The target is a transcriptional regulator containing an XRE-family HTH domain, from the Rhizobium/Agrobacterium group.

Target sequence: MAQNYPLERPAFPVEETTSNPVSLHPVDQEVGKRIRVRRQQLRISQAALGAGVGVSFQQIQKYERGANRVSSSVLYEIAAVLDVPMAYFFETLSKPGCGSGAALSRKAEIREEFIATDEGQRLVDTFMTIPKKMRPKFISLLATFSSAND

Starting antibody Fv, numbered sequentially along each chain: VH: QVQLQQSGPRLVRPSQTLSLTCAISGDSISNTYVWWSWIRQSPSRGLEWLGNTYSRQGTDNDYAVSVKSRITVNPDTSRNQFTLQLNSVTPEDTALYYCARGDRGEKRIIFVFDYWGQGTLVTVSS VL: QSALTQPASVSGSPGQSITISCTGTSSVVGNLNYLSWYQQHPDKAPKVLLYEVSKRPSGVSSRFSGSKSGNTASLTISGLQAEDQADYHCSSLTNSPQFVFGGGTKLTVL

Predicted starting complex, target first:
């Protein structure tokens, strides 16, 4: 029968229990990242998002850093402004079980963060205009540049 | 019909605190689709936004950098009003002060001050 | 210096068209789609003329129109009338979440 599989715990940062408590909950941090990524994809400023959902600019910054929890009513309005379903903010959360997901999740996070930047969006848009037959050659050329530092 | 009625002293001595009140009728300070602002106007600076208060609990106010260390905006839900306090005033704070409502709309981003108080000319001098 | 720059004054004769510019610095560029315009007569509070660059609230004459090109928004008043003599202010958000106004433009109808 299937083996009982102990949950693999991620490596822990040192717990901050001293005179400067802050929110460090991994779910709040992930929700914050997803807000930032989508907002940047839509080219909406933090100030505009805050005004659009009736909270201060500083509150949006705190949400995006995971420093404050986002109430369900505020998150609902953020989802509406950002034109995503509520589930969007939780799609990248790791599930207990296999133990290898943290490394893959980090790589995916790095790609998502890059795509959210102006540079990332311009690169993707331009790349998609390249004829399909030439795309592998362009990727090979980029790989050559990454090794040319030597 | 939304109306904003201002009150407060018109003469304040240097180093004292300027305190103004804006009473709201035809709307609620707890309206989540708007924010409540103080804006001042002087010949040398034109219109100058000072700060916003928001109806949602747990959020900070937004304040202009130029006054951030001296300003407080306080909502009063029981009286349906909000106040401006500006500490340590100097003659440079002499201006015509307005309260205003900012409309954010539902499900979209709008930045418009659609209702304004009548204005209060505050003079800071000895 | 304001993040939104307007000319100090403009003038025109009745029946003419005039344009008032509002130029944003890099601190407002991402927010210029939210730019609003206000008309202010002497001893009166400002009144909104346009929002979201070019949208008119109910009751505002179609003689007032707005546009944006690059870093500059423009308010155009066609068929200039004596009652258009007023101060005109643009407003937007900075990237460092400040609400800002231009310095204002005094319109004189000759």
């Amino acid at each position: 029968m299937a083996q009982n599989y102990p949950l693999e715990r991620p490596a822990f940062p040192v717990e901050e229990t001293t005179s400067n408590p802050v929110s460090l909950h991994p779910v709040d941090q992930e929700v914050g990242k997803r807000i930032r990524v989508r907002r940047q994809q839509l080219r909406i400023s933090q100030a505009a998002l805050g005004a659009g959902v009736g909270v201060s600019f500083q509150q949006i910054q705190k949400y995006e850093r995971g420093a404050n929890r986002v109430s369900s009513s505020v998150l609902y309005e953020i989802a509406a402004v950002l034109d995503v379903p509520m589930a969007y903010f939780f799609e990248t959360l790791s599930k207990p079980g296999c133990g290898s997901g943290a490394a893959l999740s980090r790589k995916a996070e790095i790609r998502e963060e890059f795509i959210a930047t102006d540079e990332g969006q311009r690169l993707v848009d331009t790349f998609m205009t390249i004829p399909k037959k030439m795309r592998p050659k362009f990727i090979s050329l980029l790989a050559t540049f990454s090794s040319a530092n030597d | 019909q939304v109306q904003l009625q201002q009150s407060g002293p018109r003469l304040v001595r240097p180093s004292q605190t300027l305190s103004l009140t804006c009473a709201i009728s035809g709307d609620s300070i707890s309206n989540t689709y708007v924010w409540w602002s103080w804006i001042r106007q002087s010949p040398s600076r034109g219109l100058e936004w000072l700060g916003n208060t928001y109806s949602r609990q747990g959020t900070d106010n937004d304040y202009a950098v130029s006054v951030k260390s001296r300003i407080t905006v306080n909502p009063d839900t029981s009286r349906n009003q909000f106040t401006l306090q500006l500490n340590s005033v100097t003659p440079e704070d002499t201006a015509l002060y307005y309260c205003a409502r900012g409309d954010r709309g539902e499900k979209r981003i709008i930045f418009v001050f659609d209702y304004w108080g009548q204005g209060t000319l505050v003079t800071v001098s000895s | 210096q304001s993040a939104l720059t307007q000319p100090a004054s403009v003038s025109g004769s009745p029946g003419q068209s005039i344009t008032i510019s509002c130029t944003g610095t890099s601190s407002v560029v991402g927010n210029l789609n939210y730019l609003s315009w206000y008309q202010q007569h002497p001893d009166k509070a400002p009144k909104v003329l346009l929002y979201e660059v070019s949208k008119r609230p109910s009751g505002v004459s179609s003689r007032f129109s707005g546009s944006k090109s690059g870093n500059t928004a423009s308010l155009t008043i066609s068929g200039l009338q004596a009652e258009d003599q007023a101060d005109y202010h643009c407003s937007s958000l900075t990237n460092s979440p400040q609400f800002v106004f231009g310095g204002g433009t005094k319109l004189t109808v000759l």

Every structure and every effect on binding described here comes from computation, and none has been measured in an experiment.

## Trial 1: VL p.Pro97Gly

VL Pro97, in CDR-L3, rests against target Ala47 and Phe57. What happens when its rigid ring gives way to glycine?

Result: A predicted gain, and this variant becomes the incumbent. Gly97 only grazes those residues, while VH Arg56 loses contact with target Val55 and VH Arg104 with target Ala51. The contacts do not explain the gain, though the loop may sit more comfortably without proline's backbone constraint.

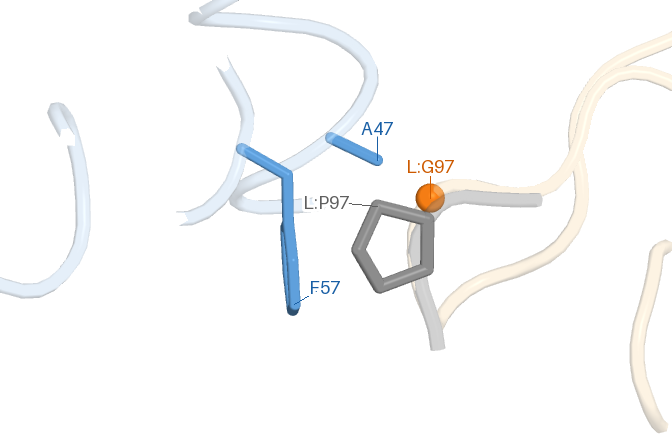
VL p.Pro97Gly beside target Ala47 and Phe57, with the old side chain in gray, the new one in orange and target residues in blue. Here and below, any dashes link polar atoms that lie close in one sampled model; only those that persist from model to model count as bonds in the text.

## Trial 2: VH p.Phe111Leu

In the incumbent, VH Phe111 of CDR-H3 has no stable contact with the target. How does the smaller, branched leucine compare?

Result: The variant is predicted to bind far more tightly and takes over as the incumbent. Leu111 settles against target Ala48 and Ala51. Elsewhere, VH Asp60 gains a hydrogen bond to target Ser56, and VH Thr59 loses contact with target Val55. The alanines lie about a helical turn apart, and their small nonpolar patch probably accommodates leucine more readily than a broad aromatic ring.

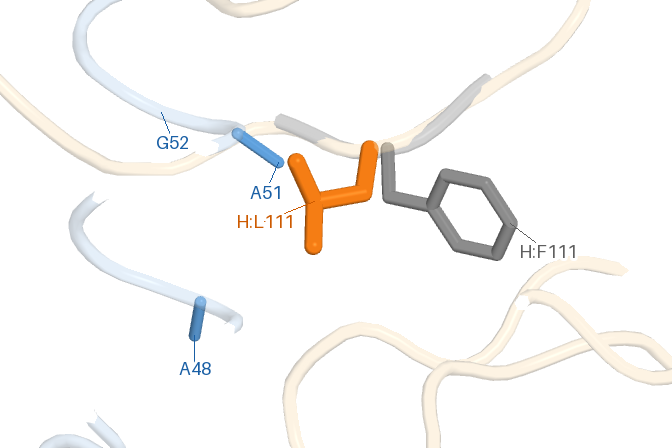
VH p.Phe111Leu with target Ala48, Ala51 and Gly52.

## Trial 3: VH p.Tyr33Lys

VH Tyr33 sits in CDR-H1 and makes no lasting contact with the target. Does a positively charged lysine change anything?

Result: It ranks about the same, so the incumbent stays. Lys33 finds no stable partner either, and VH Arg104 loses contact with target Gly54. A charge seems to matter little where it does not engage the target.

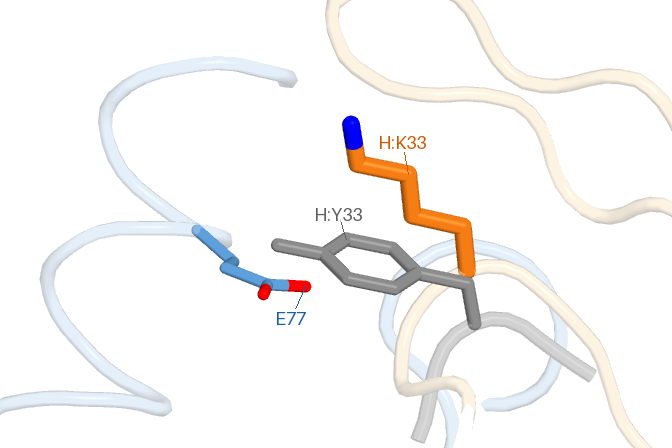
VH p.Tyr33Lys shown with target Glu77.

## Trial 4: VL p.Ser96Met

VL Ser96, in CDR-L3, just brushes target Ala47 and Phe57. What does a longer, nonpolar methionine do here?

Result: The prediction is essentially unchanged, and serine is retained. Met96 lies against target Phe57. At target Ser56, VH Thr59 gains a hydrogen bond to the backbone while VH Asp60 loses its bond. The added contact may be too modest to count, or the changes may cancel.

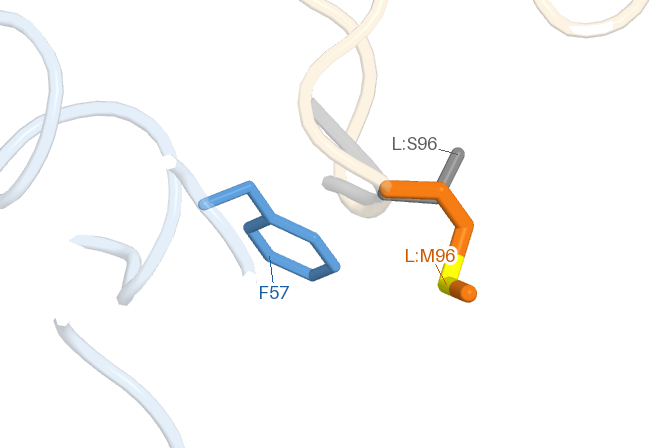
VL p.Ser96Met next to target Phe57.

## Trial 5: VH p.Asn61Leu

VH Asn61 of CDR-H2 makes only glancing contact with target Ser56. How does leucine, similar in size but nonpolar, fare?

Result: It comes out behind in the prediction and is set aside. Leu61 makes fuller contact with target Ser56, but VH Leu111 loses touch with target Ala48. A hydrocarbon side chain probably gains little beside a polar serine, too little to offset the disturbance elsewhere.

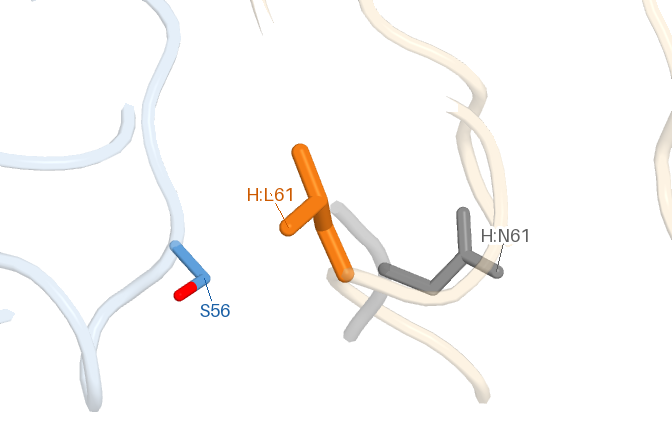
VH p.Asn61Leu beside target Ser56.

## Trial 6: VH p.Arg104Phe

VH Arg104, in CDR-H3, lies along target Gly52, Val53 and Gly54. It also donates a hydrogen bond to the Gly52 backbone and forms a salt bridge with target Glu77. What follows when phenylalanine takes its place?

Result: A large predicted loss, so arginine stays. Phe104 covers the target from Ala51 to Gly54, but its ring can form neither the salt bridge nor the hydrogen bond. VH Leu111 also loses contact with target Ala48. New hydrogen bonds from VH Gly58 and Thr59 do not compensate, suggesting that arginine's polar interactions are worth more than surface coverage.

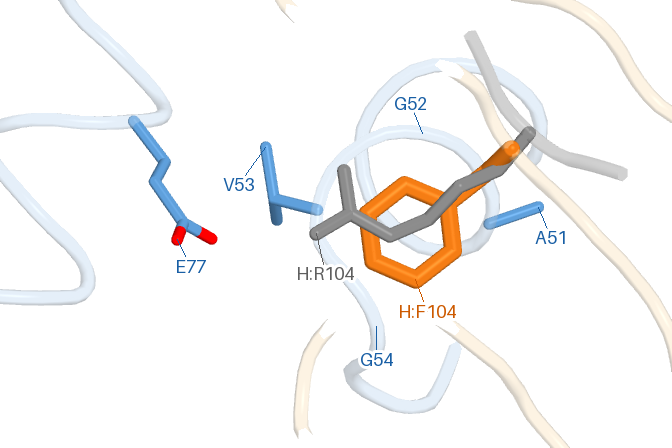
VH p.Arg104Phe with target Ala51 through Gly54 and Glu77.

## Trial 7: VH p.Tyr54His

VH Tyr54, in CDR-H2, leans on Gly54 and Val55 in a target loop. How does histidine's smaller, more polar ring compare?

Result: The variant ranks worse and is dropped. His54 has no stable target contact, and hydrogen bonds disappear between VH Asp60 and target Ser56 and between VH Asp62 and the target Phe57 backbone. Tyrosine may both cover the loop and help position these nearby VH residues.

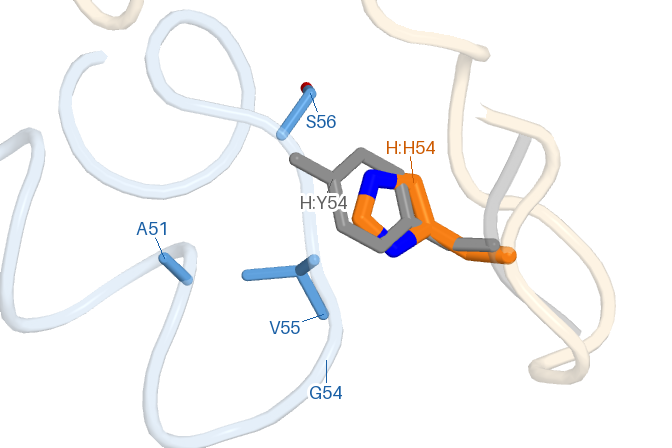
VH p.Tyr54His with target Ala51, Gly54, Val55 and Ser56.

## Trial 8: VH p.Tyr54Glu

The incumbent still has VH Tyr54 against target Gly54 and Val55. What about a flexible, negatively charged glutamate?

Result: This variant is predicted to bind more weakly, and tyrosine remains. Glu54 does not hold on to the target, and the same VH Asp60 and Asp62 hydrogen bonds vanish. New contacts, including a backbone hydrogen bond between VH Arg56 and target Gly54, apparently cannot replace the broad face that tyrosine offers the loop.

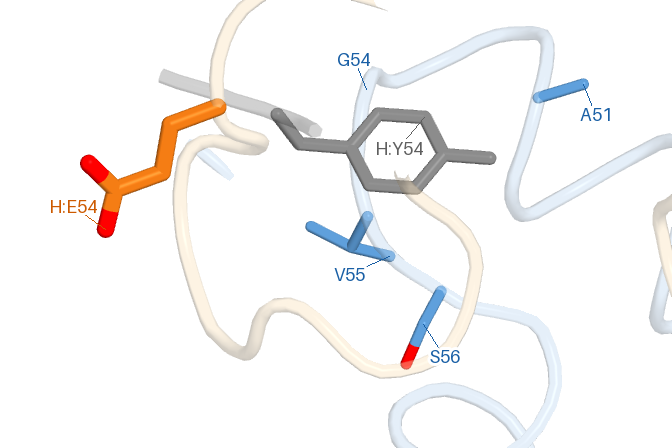
VH p.Tyr54Glu with target Ala51, Gly54, Val55 and Ser56.

## Trial 9: VL p.Gly97Ser

VL Gly97, carried forward from trial 1, lightly touches target Ala47 and Phe57. Does adding serine's small side chain matter?

Result: The two designs are about level in the prediction, and glycine is kept. Ser97 makes fuller contact with both residues, as proline did, and some CDR-H2 hydrogen bonds rearrange. Since a side chain is tolerated here, proline's drawback is more likely its ring or rigidity than the contact itself.

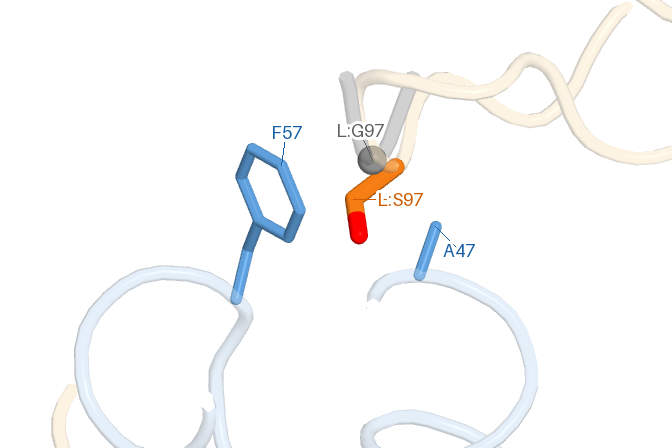
VL p.Gly97Ser beside target Ala47 and Phe57.

## Trial 10: VH p.Gln57Phe

VH Gln57 belongs to CDR-H2 but has no consistent contact with the target. What does an aromatic side chain do in its place?

Result: There is no appreciable predicted change, and the incumbent stands. The new phenylalanine reaches target Ser71 and Val74, with other contacts preserved. Why this extra contact brings no benefit is unclear.

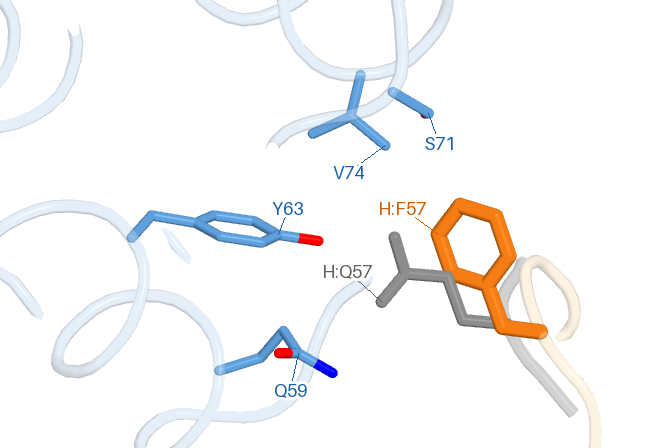
VH p.Gln57Phe with target Gln59, Tyr63, Ser71 and Val74.

## Trial 11: VH p.Tyr54Ile

VH Tyr54 meets target Gly54 and Val55 with an aromatic side chain. How does isoleucine, hydrophobic but branched, perform there?

Result: A predicted loss, which leaves the incumbent in place. Ile54 makes no lasting target contact, and the VH Asp60 and Asp62 hydrogen bonds are again missing. With histidine, glutamate and isoleucine all behind, the position seems to need tyrosine's reach and shape more than ring character, polarity or hydrophobicity alone.

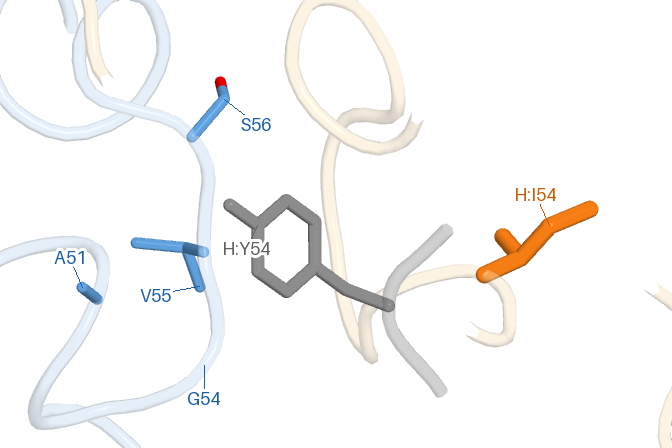
VH p.Tyr54Ile with target Ala51, Gly54, Val55 and Ser56.

## Trial 12: VL p.Tyr34Pro

VL Tyr34, in CDR-L1, sits against Ala48 on a target helix. What is the effect of switching to proline?

Result: Proline ranks worse and is not carried forward. Pro34 scarcely reaches Ala48, and VH Arg104 loses its hydrogen bond to target Gly52, although VL Leu32 picks up contact with target Arg43. The shorter side chain probably covers the helix less well, and its constrained backbone may also shift the loop.

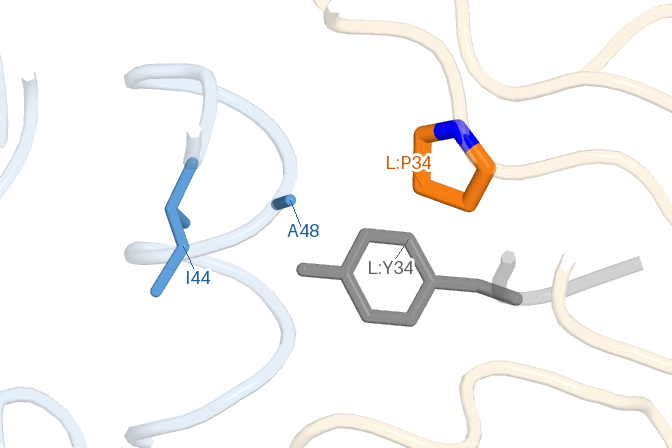
VL p.Tyr34Pro with target Ile44 and Ala48.

## Trial 13: VH p.Glu106Tyr

VH Glu106, in CDR-H3, only skims target Val81. What happens when this acidic residue becomes tyrosine?

Result: The variant comes out ahead in the prediction and is the new incumbent. Tyr106 rests against target Glu77. The VH Gly58 backbone gains a hydrogen bond to target Gln59, while VH Thr59 meets target Val55 and bonds to the Ser56 backbone. The benefit may come from tyrosine's broad surface, from removing a negative charge near Glu77, or from both.

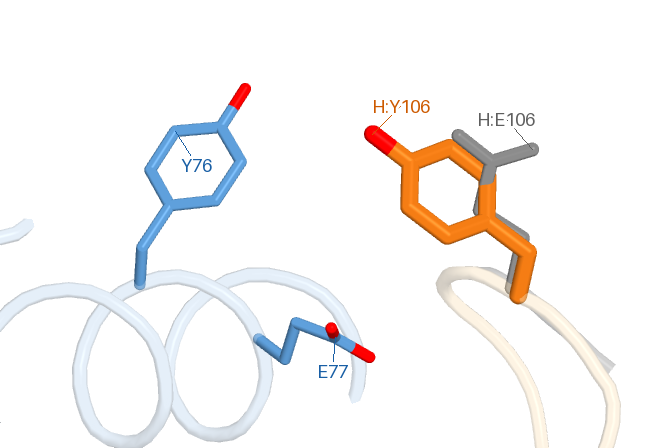
VH p.Glu106Tyr beside target Tyr76 and Glu77.

## Trial 14: VH p.Arg108Lys

VH Arg108 of CDR-H3 has only marginal contact with target Val81. Does it matter if lysine supplies the positive charge instead?

Result: The ranking hardly moves, and arginine is retained. Lys108 brushes Val81 just as lightly, with no contact changes elsewhere. The interface appears to make little use of arginine's particular shape here.

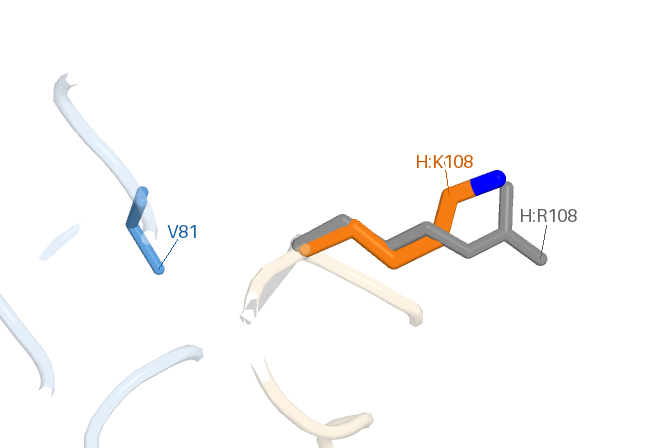
VH p.Arg108Lys near target Val81.

## Trial 15: VH p.Leu111Phe

VH Leu111 lies against target Ala48 and Ala51. How does the starting phenylalanine compare now that VH Tyr106 is present?

Result: The reversion is predicted to bind more weakly, so leucine stays. This time Phe111 touches both alanines, while VH Asp60 trades its hydrogen bond to target Ser56 for a salt bridge with target Lys62. Since both side chains reach the same partners, the difference is probably one of fit, consistent with trial 2.

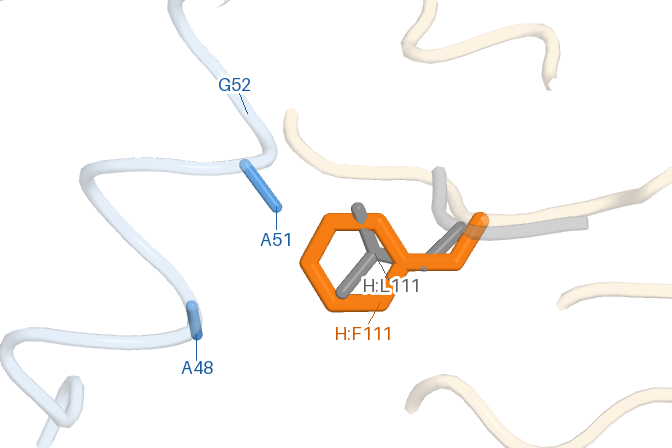
VH p.Leu111Phe with target Ala48, Ala51 and Gly52.

## Trial 16: VH p.Arg104Ile

In the incumbent, VH Arg104 contacts target Gly52 and Val53, bonds to the Gly52 backbone and pairs with target Glu77. What does isoleucine do in this setting?

Result: It ranks far worse, and the incumbent holds. Ile104 touches target Gly52, Val53 and Gly54 but lacks the salt bridge and hydrogen bond. VH Tyr106 also loses contact with Glu77, and VH Arg56 and Asp60 lose hydrogen bonds to target Ser73 and Ser56, respectively. As with phenylalanine, nonpolar contact seems a poor substitute for arginine's charged tip.

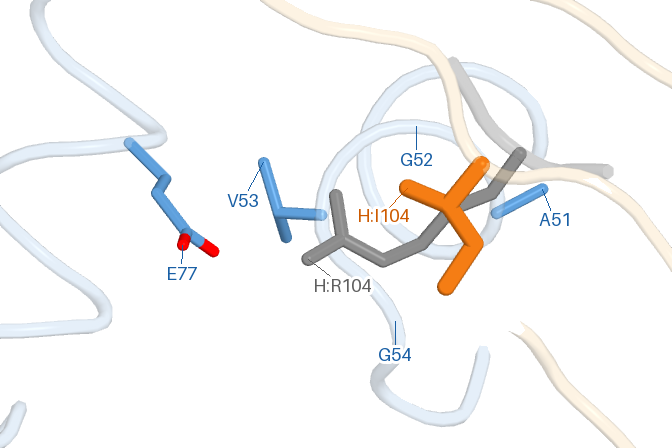
VH p.Arg104Ile with target Ala51 through Gly54 and Glu77.

## What the predictions favor

The best design overall is the incumbent from trial 13, combining VL p.Pro97Gly, VH p.Phe111Leu and VH p.Glu106Tyr. It is predicted to bind far more tightly than the start, and its interface is modelled with confidence.

Final sequence: VH: QVQLQQSGPRLVRPSQTLSLTCAISGDSISNTYVWWSWIRQSPSRGLEWLGNTYSRQGTDNDYAVSVKSRITVNPDTSRNQFTLQLNSVTPEDTALYYCARGDRGYKRIILVFDYWGQGTLVTVSS VL: QSALTQPASVSGSPGQSITISCTGTSSVVGNLNYLSWYQQHPDKAPKVLLYEVSKRPSGVSSRFSGSKSGNTASLTISGLQAEDQADYHCSSLTNSGQFVFGGGTKLTVL

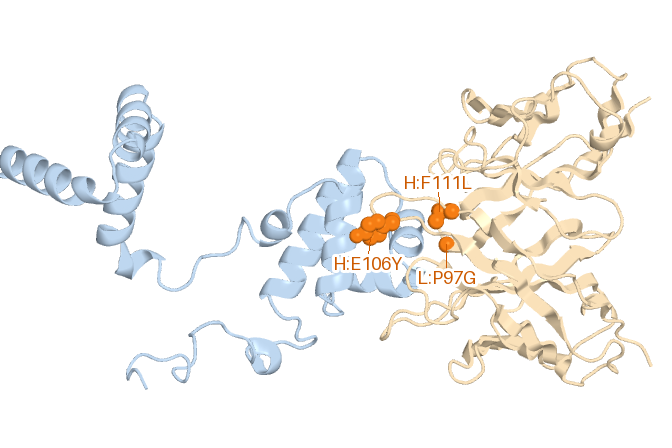
The whole final complex, with the target in pale blue, the binder in pale orange and side chains that differ from the start as orange spheres.

The strongest predicted preference is for arginine at VH 104, which links the target's Gly52 backbone to Glu77. Beside that same glutamate, neutral tyrosine is favored over an acidic residue at VH 106. The target loop at Gly54 and Val55 favors the large aromatic side chain of VH Tyr54. The helix bearing target Ala48 and Ala51 suits a compact leucine at VH 111, with VL Tyr34 also covering Ala48. At VL 97, a small residue such as glycine or serine serves well.

The modelled interface also rests on positions these trials leave untested. VH Arg56 forms another salt bridge to target Glu77, VH Gly58, Thr59, Asp60 and Asp62 make hydrogen bonds around target Ser56 to Gln59, and VH Ile109 covers a nonpolar patch that includes target Ile44 and Val81.

The predictions argue against nonpolar replacements at VH 104, smaller residues at VH 54, phenylalanine at VH 111, leucine at VH 61 and proline at VL 34 or 97. They are indifferent to the mutations tried at VH 33, 57 and 108 and VL 96, even where these add contact. They favor keeping the polar anchors and matching each side chain's shape to the surface it meets.